# Fitting a minibinder to a loop and helix of arsenate reductase

This site on arsenate reductase mixes an exposed polar loop, a small hydrophobic patch and several charged side chains. A binder has to cover the nonpolar surface while compensating any polar groups it separates from water. All structures and binding outcomes here come from computation, not measurement.

Target sequence: MTKPKVAFICTHNSCRSQIAEALGRHLASDVFDSYSAGTAPKRTINPDAVRLVKERYGIDMLANGQHNKALTDLPQVDVVITMGCGVQCPSLPAQMRQDWGLDDPTGLGDDKFNQVIDQLEERVKELKEALQTTKLGR

Starting binder, 75 residues: DFEYYEEYVNMLVDFLKELGNEELYRLAKRIRELLKRKRAEELAMRVWRFFFEHDDAPPEEMKKFFEEILSELRQ

Each mutant is compared with the template, meaning the best design so far.

## 1. Y8H

Binder Y8, in helix 1, rests against target T44 and L62. Computed against the template, Y8H is flat for binding and is not kept. Its pose is uncertain, so contacts cannot explain the tolerance.

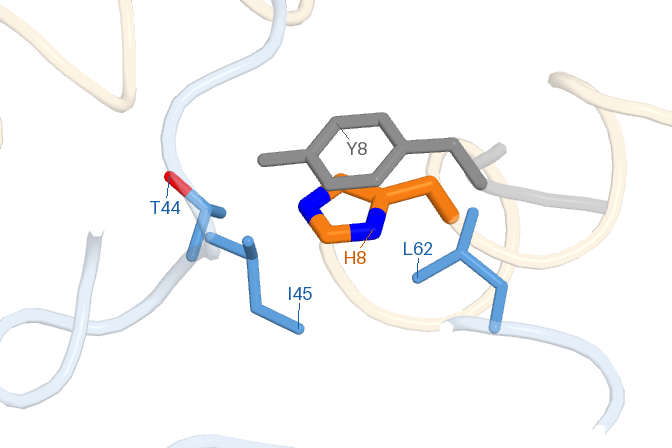
Y8H, with the old side chain gray, the new one orange, and target T44, I45 and L62 blue. The close-ups each come from a single predicted structure, whose polar contacts are dashed; the discussion ignores those that don't recur across predictions.

## 2. W48F

Binder W48, in helix 3, hydrogen-bonds to the target's I45 backbone and covers its P47, V50 and L62. In the template, W48F seems unfavorable to predicted binding. No reliable pose emerges, but phenylalanine plausibly keeps much of the bulk while losing the hydrogen bond.

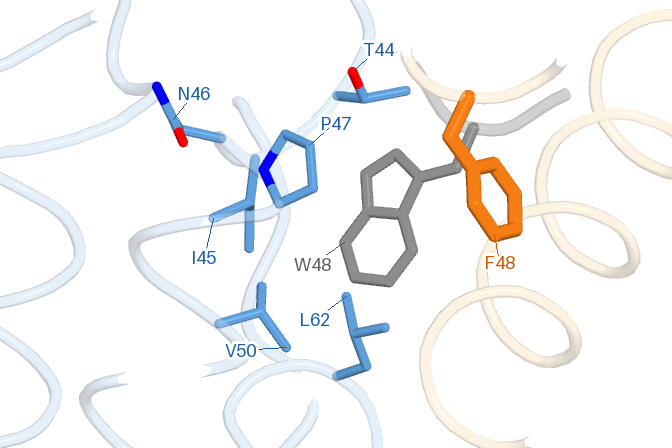
W48F beside target I45, P47, V50 and L62.

## 3. F15Y

Binder F15, in helix 1, lies against target R43. Per the model, F15Y probably leaves recognition intact, and the template stands. Tyrosine also contacts that arginine, suggesting that either ring serves.

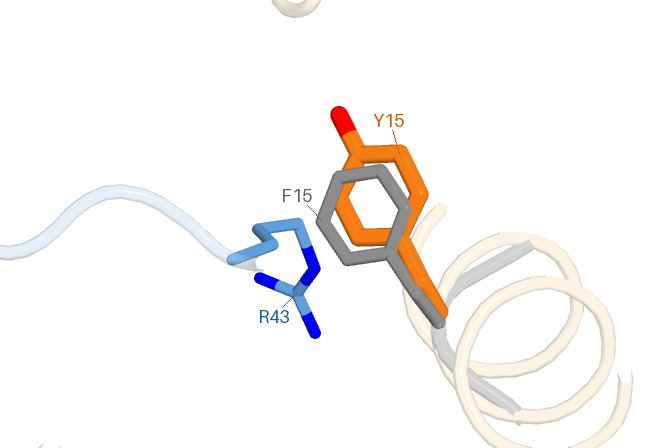
F15Y and target R43, with the old binder laid onto the new pose.

## 4. D55R

Binder loop residue D55 touches target K42 and hydrogen-bonds to the target's R43 backbone. D55R is worth a look, because it impairs modelled binding. Its contacts are unresolved, but arginine cannot accept that hydrogen bond and may be repelled by both basic neighbors.

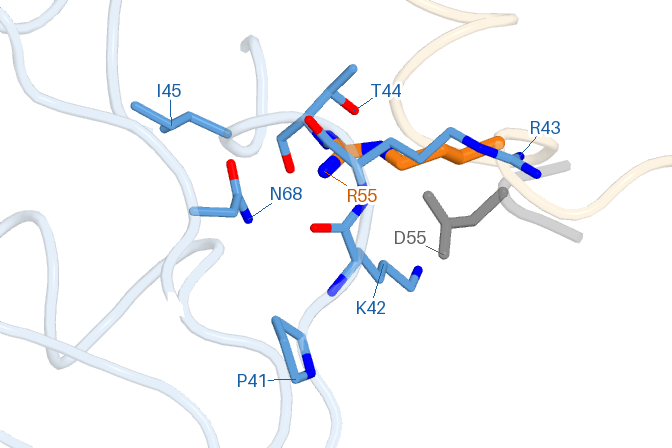
D55R laid onto the earlier design's pose, near target K42 and R43.

## 5. W48Y

W48Y replaces the binder tryptophan that bonds to the target's I45 backbone. This mutant is predicted to bind more weakly than the template. It cannot be placed reliably; a phenol's hydroxyl may sit in the wrong place to imitate the indole NH.

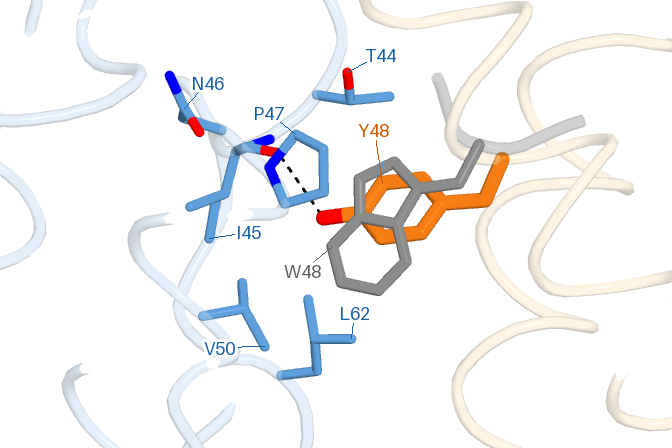
W48Y beside target I45, P47, V50 and L62.

## 6. M11S

Binder M11, in helix 1, has no consistent target contact. M11S computes as flat for binding and is set aside. With the pose uncertain, there is no structural explanation to offer.

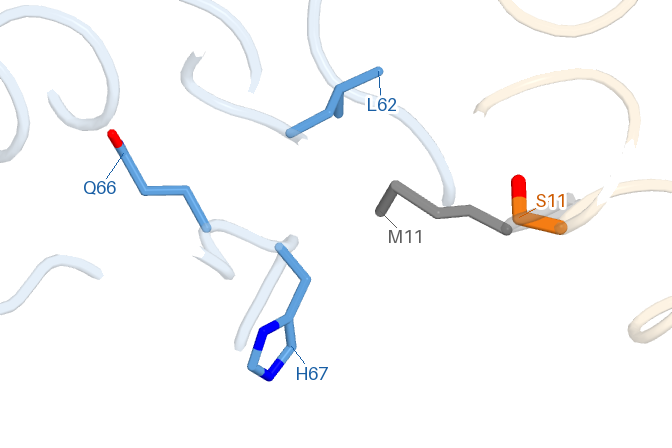
M11S with target L62, Q66 and H67.

## 7. F52N

Binder F52, in helix 3, sits among target S14, K42, I45, N46, P47 and T106, its backbone bonding to that lysine. F52N appears highly favorable to predicted binding and gives the new template.

Asparagine keeps the backbone bond, touches target N46 and P47, and adds hydrogen bonds to target N46 and to both the side chain and backbone of target T44. Binder E53 also gains contact with target T106. The small amide probably satisfies polar groups that a phenyl ring could only cover.

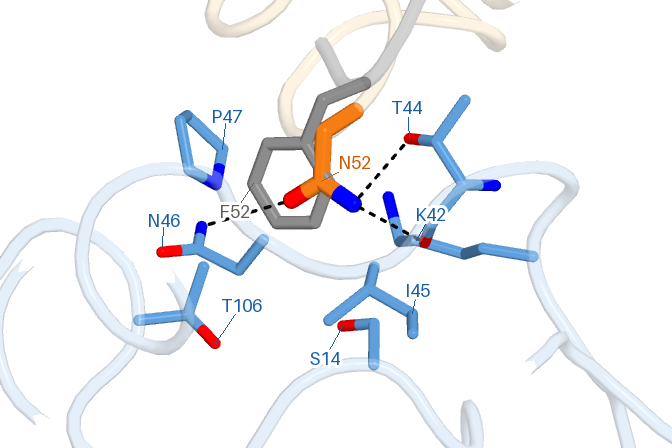
F52N among target S14, K42, T44, N46 and P47.

## 8. E53S

Binder E53, in helix 3, hydrogen-bonds to target N46 and touches target T106, close to the like charge of target D48. Per the model, E53S probably impairs recognition severely. No dependable pose results; serine may be too short to reach glutamate's partners.

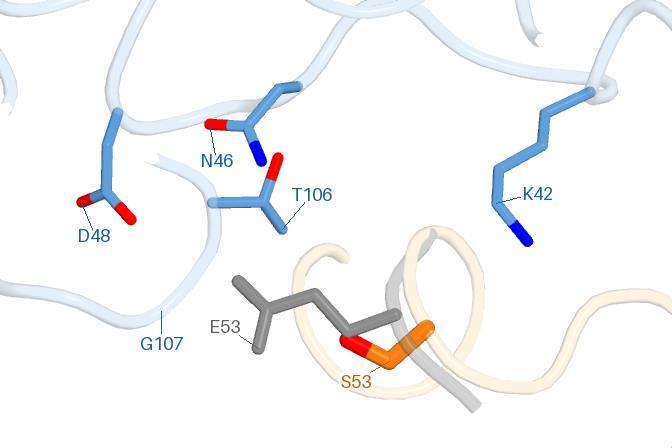
E53S near target N46, D48 and T106.

## 9. F51W

Binder F51, in helix 3, leans on target R43 and T44. F51W deserves attention because it sharply reduces predicted binding. The new contacts are unknown, though the larger ring may crowd the target loop.

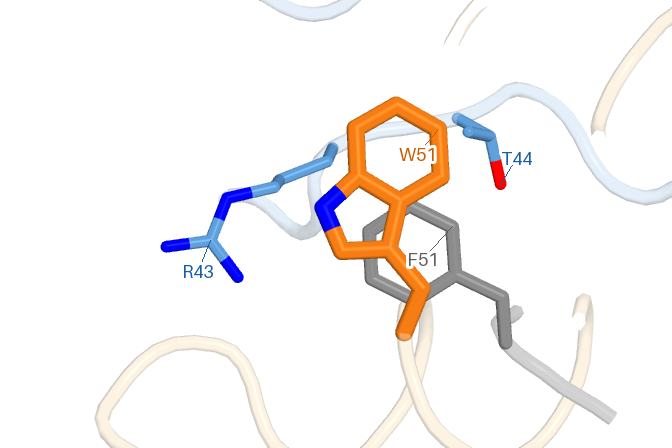
F51W beside target R43 and T44.

## 10. W48F

W48F returns, now alongside binder N52, with the tryptophan still engaging target I45, P47, V50 and L62. The mutant is by far the weaker predicted binder. Again the pose is unsettled, and a bulky ring lacking the hydrogen bond is a plausible cause.

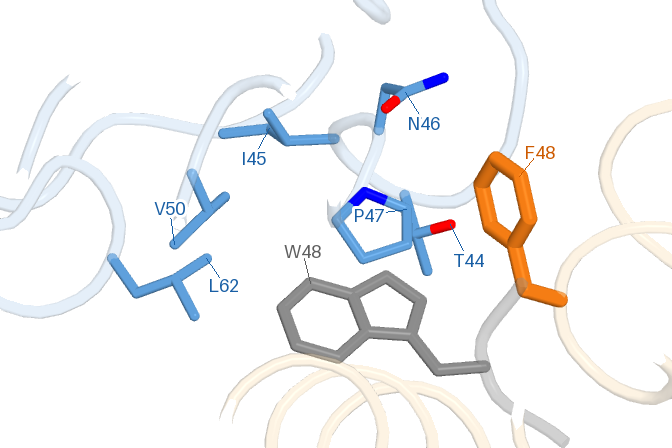
W48F with target I45, N46, P47, V50 and L62.

## 11. E53Y

E53Y replaces the binder glutamate that reaches target N46 and T106. Against the template, it computes as strongly negative for binding, with no trustworthy pose. Since serine also fares badly, glutamate's combination of reach and a carboxylate may matter.

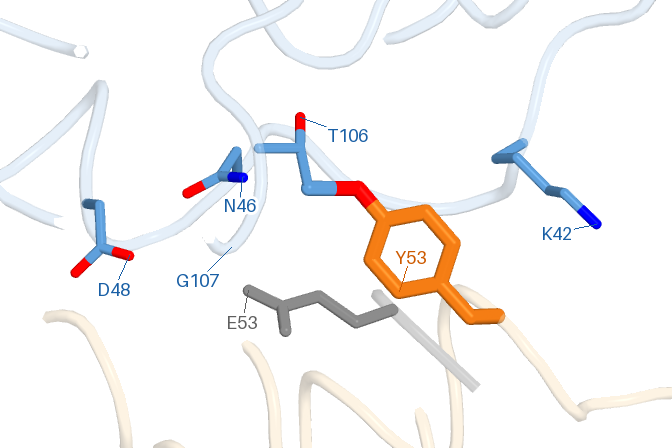
E53Y near target N46, D48 and T106.

## 12. R49Y

Binder R49, in helix 3, touches target P47 and forms a salt bridge with target D48. R49Y seems very unfavorable to modelled binding. Its placement is unclear, but neutral tyrosine cannot preserve the charge pair, which likely contributes.

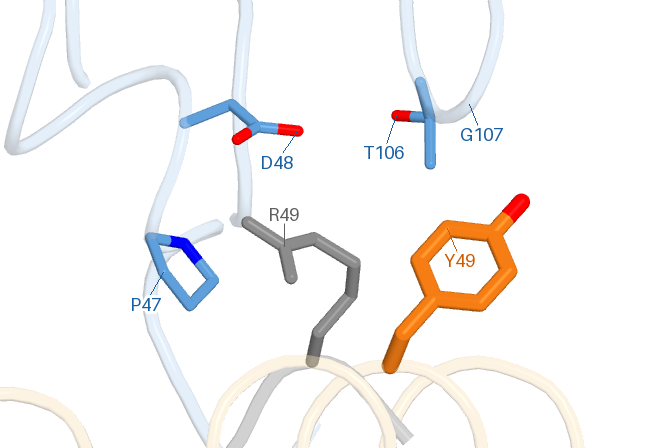
R49Y beside target P47 and D48.

## 13. W48A

W48A removes the binder ring that bonds to the target's I45 backbone and covers its P47, V50 and L62. Per the model, it probably enhances recognition, and this mutant becomes the template.

Alanine touches only target P47, while binder Y8 gains contacts with target I45 and P47. The backbone bond to target K42 passes from binder N52 to binder E53, which no longer sits close to target D48. Removing the ring may let the binder settle differently, whereas phenylalanine and tyrosine would disrupt tryptophan's fit without freeing enough room.

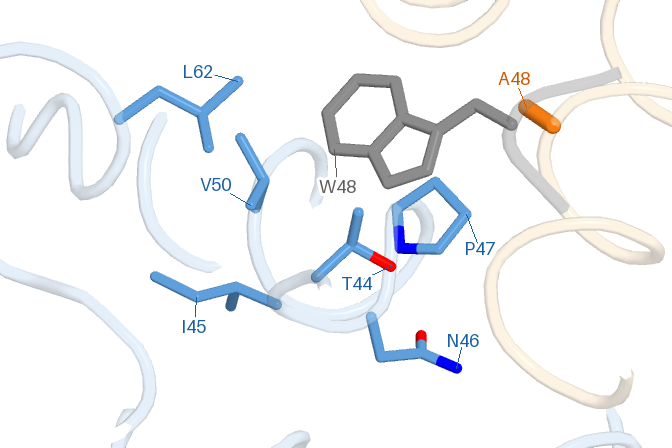
W48A beside target I45, P47, V50 and L62.

## 14. F15N

Binder F15 still lies against target R43. F15N is worth noting because it weakens predicted binding. Asparagine retains the contact, but probably offers the arginine less surface than an aromatic ring does.

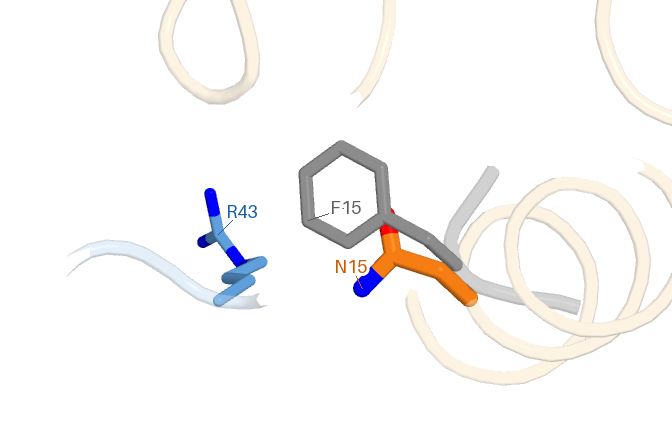
F15N beside target R43.

## 15. E7R

Binder E7, in helix 1, only grazes target L62. The E7R mutant is predicted to bind neither more strongly nor more weakly, so the template stays. Arginine contacts target L62 and forms a salt bridge with target D60, a pairing that may barely repay the cost of shedding water.

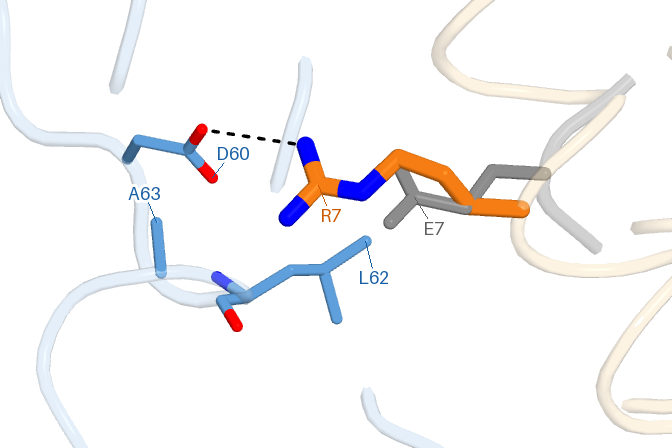
E7R near target D60, L62 and A63.

## 16. E7M

E7M alters the same binder glutamate at the edge of target L62. The computed effect on binding is flat, and the substitution is not kept. Methionine rests on the leucine, but this contact may be too peripheral to matter.

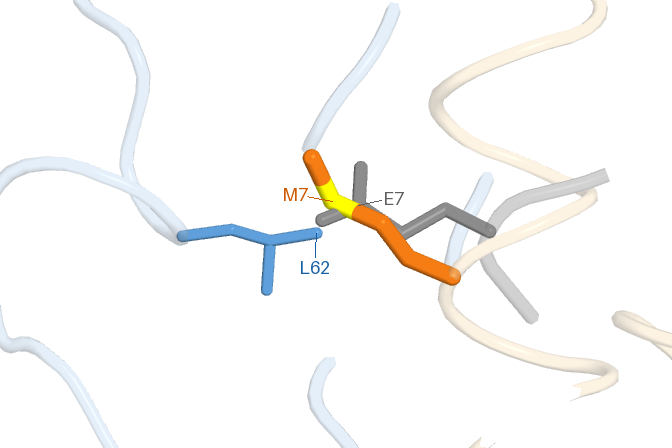
E7M beside target L62.

## 17. Y4I

Binder Y4, in helix 1, contacts target K54. Y4I appears favorable to predicted binding and joins the template. Isoleucine meets target V50 and R51 instead. Its compact, branched shape plausibly suits the valine, which binder position 48 no longer covers, and the arginine's hydrocarbon stem.

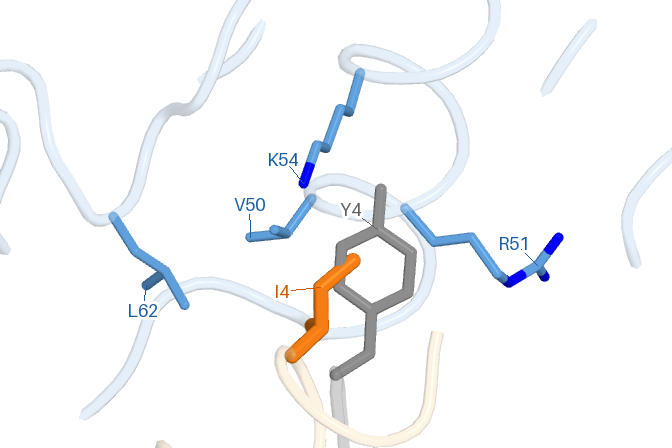
Y4I near target V50, R51 and K54.

## 18. F15E

F15E puts an acid in place of the binder ring against target R43. Per the model, it probably damages recognition severely. No firm pose is available, but an opposite charge apparently cannot make up for lost aromatic packing.

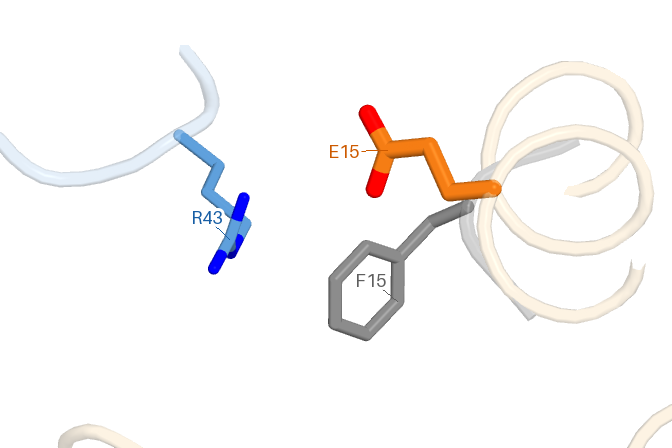
F15E laid onto the earlier design's pose, beside target R43.

## 19. F15Q

F15Q exchanges that same ring on target R43 for an amide. It merits a look because it greatly impairs predicted binding. Glutamine touches and hydrogen-bonds to the arginine, but binder D55's salt bridge with target K42 becomes a simple contact. The backbone bond to that lysine reverts from binder E53 to N52, and the glutamate again approaches target D48. The ring may therefore help position the wider interface.

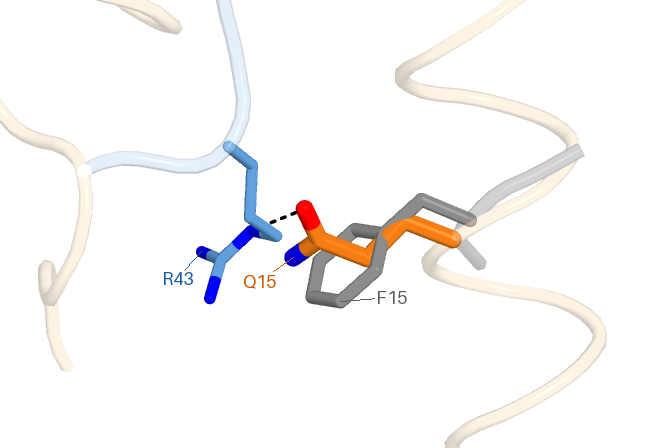
F15Q beside target R43.

## The best design and what this target wants

The best design carries Y4I+W48A+F52N and is predicted to bind far better than the start.

Final sequence: DFEIYEEYVNMLVDFLKELGNEELYRLAKRIRELLKRKRAEELAMRVARFFNEHDDAPPEEMKKFFEEILSELRQ

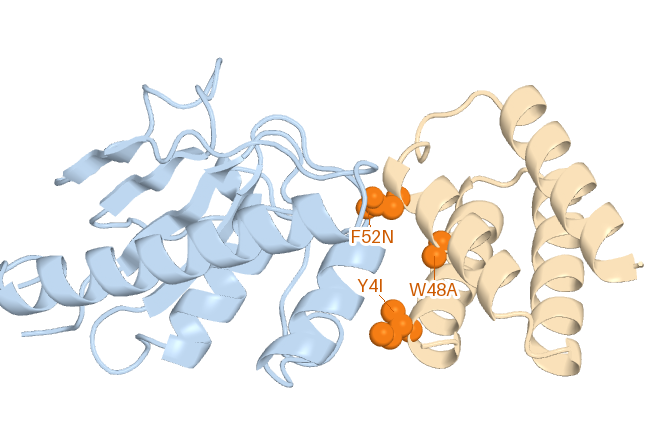
The final complex, with the target pale blue, the binder pale orange and side chains that differ from the start as orange spheres.

The predictions favor a small amide at binder position 52, where asparagine ends up hydrogen-bonding to target S14, T44 and N46. Around it, they favor binder R49 paired with target D48, binder D55 paired with target K42, and binder E53 against target T106. Target R43 is best served by phenylalanine at binder position 51 and phenylalanine or tyrosine at 15.

Over the hydrophobic patch, the predictions favor isoleucine at binder position 4 and alanine at 48, the latter tested only with binder N52 present. In that arrangement, binder Y8 covers target P47 and L62 and bonds to the target's I45 backbone, as the tryptophan does in the starting design.

On the binder, the predictions argue against phenylalanine or tyrosine at 48, tryptophan at 51, amides or glutamate at 15, serine or tyrosine at 53, tyrosine at 49 and charge reversal at 55. Extra contacts from position 7 bring no clear predicted gain.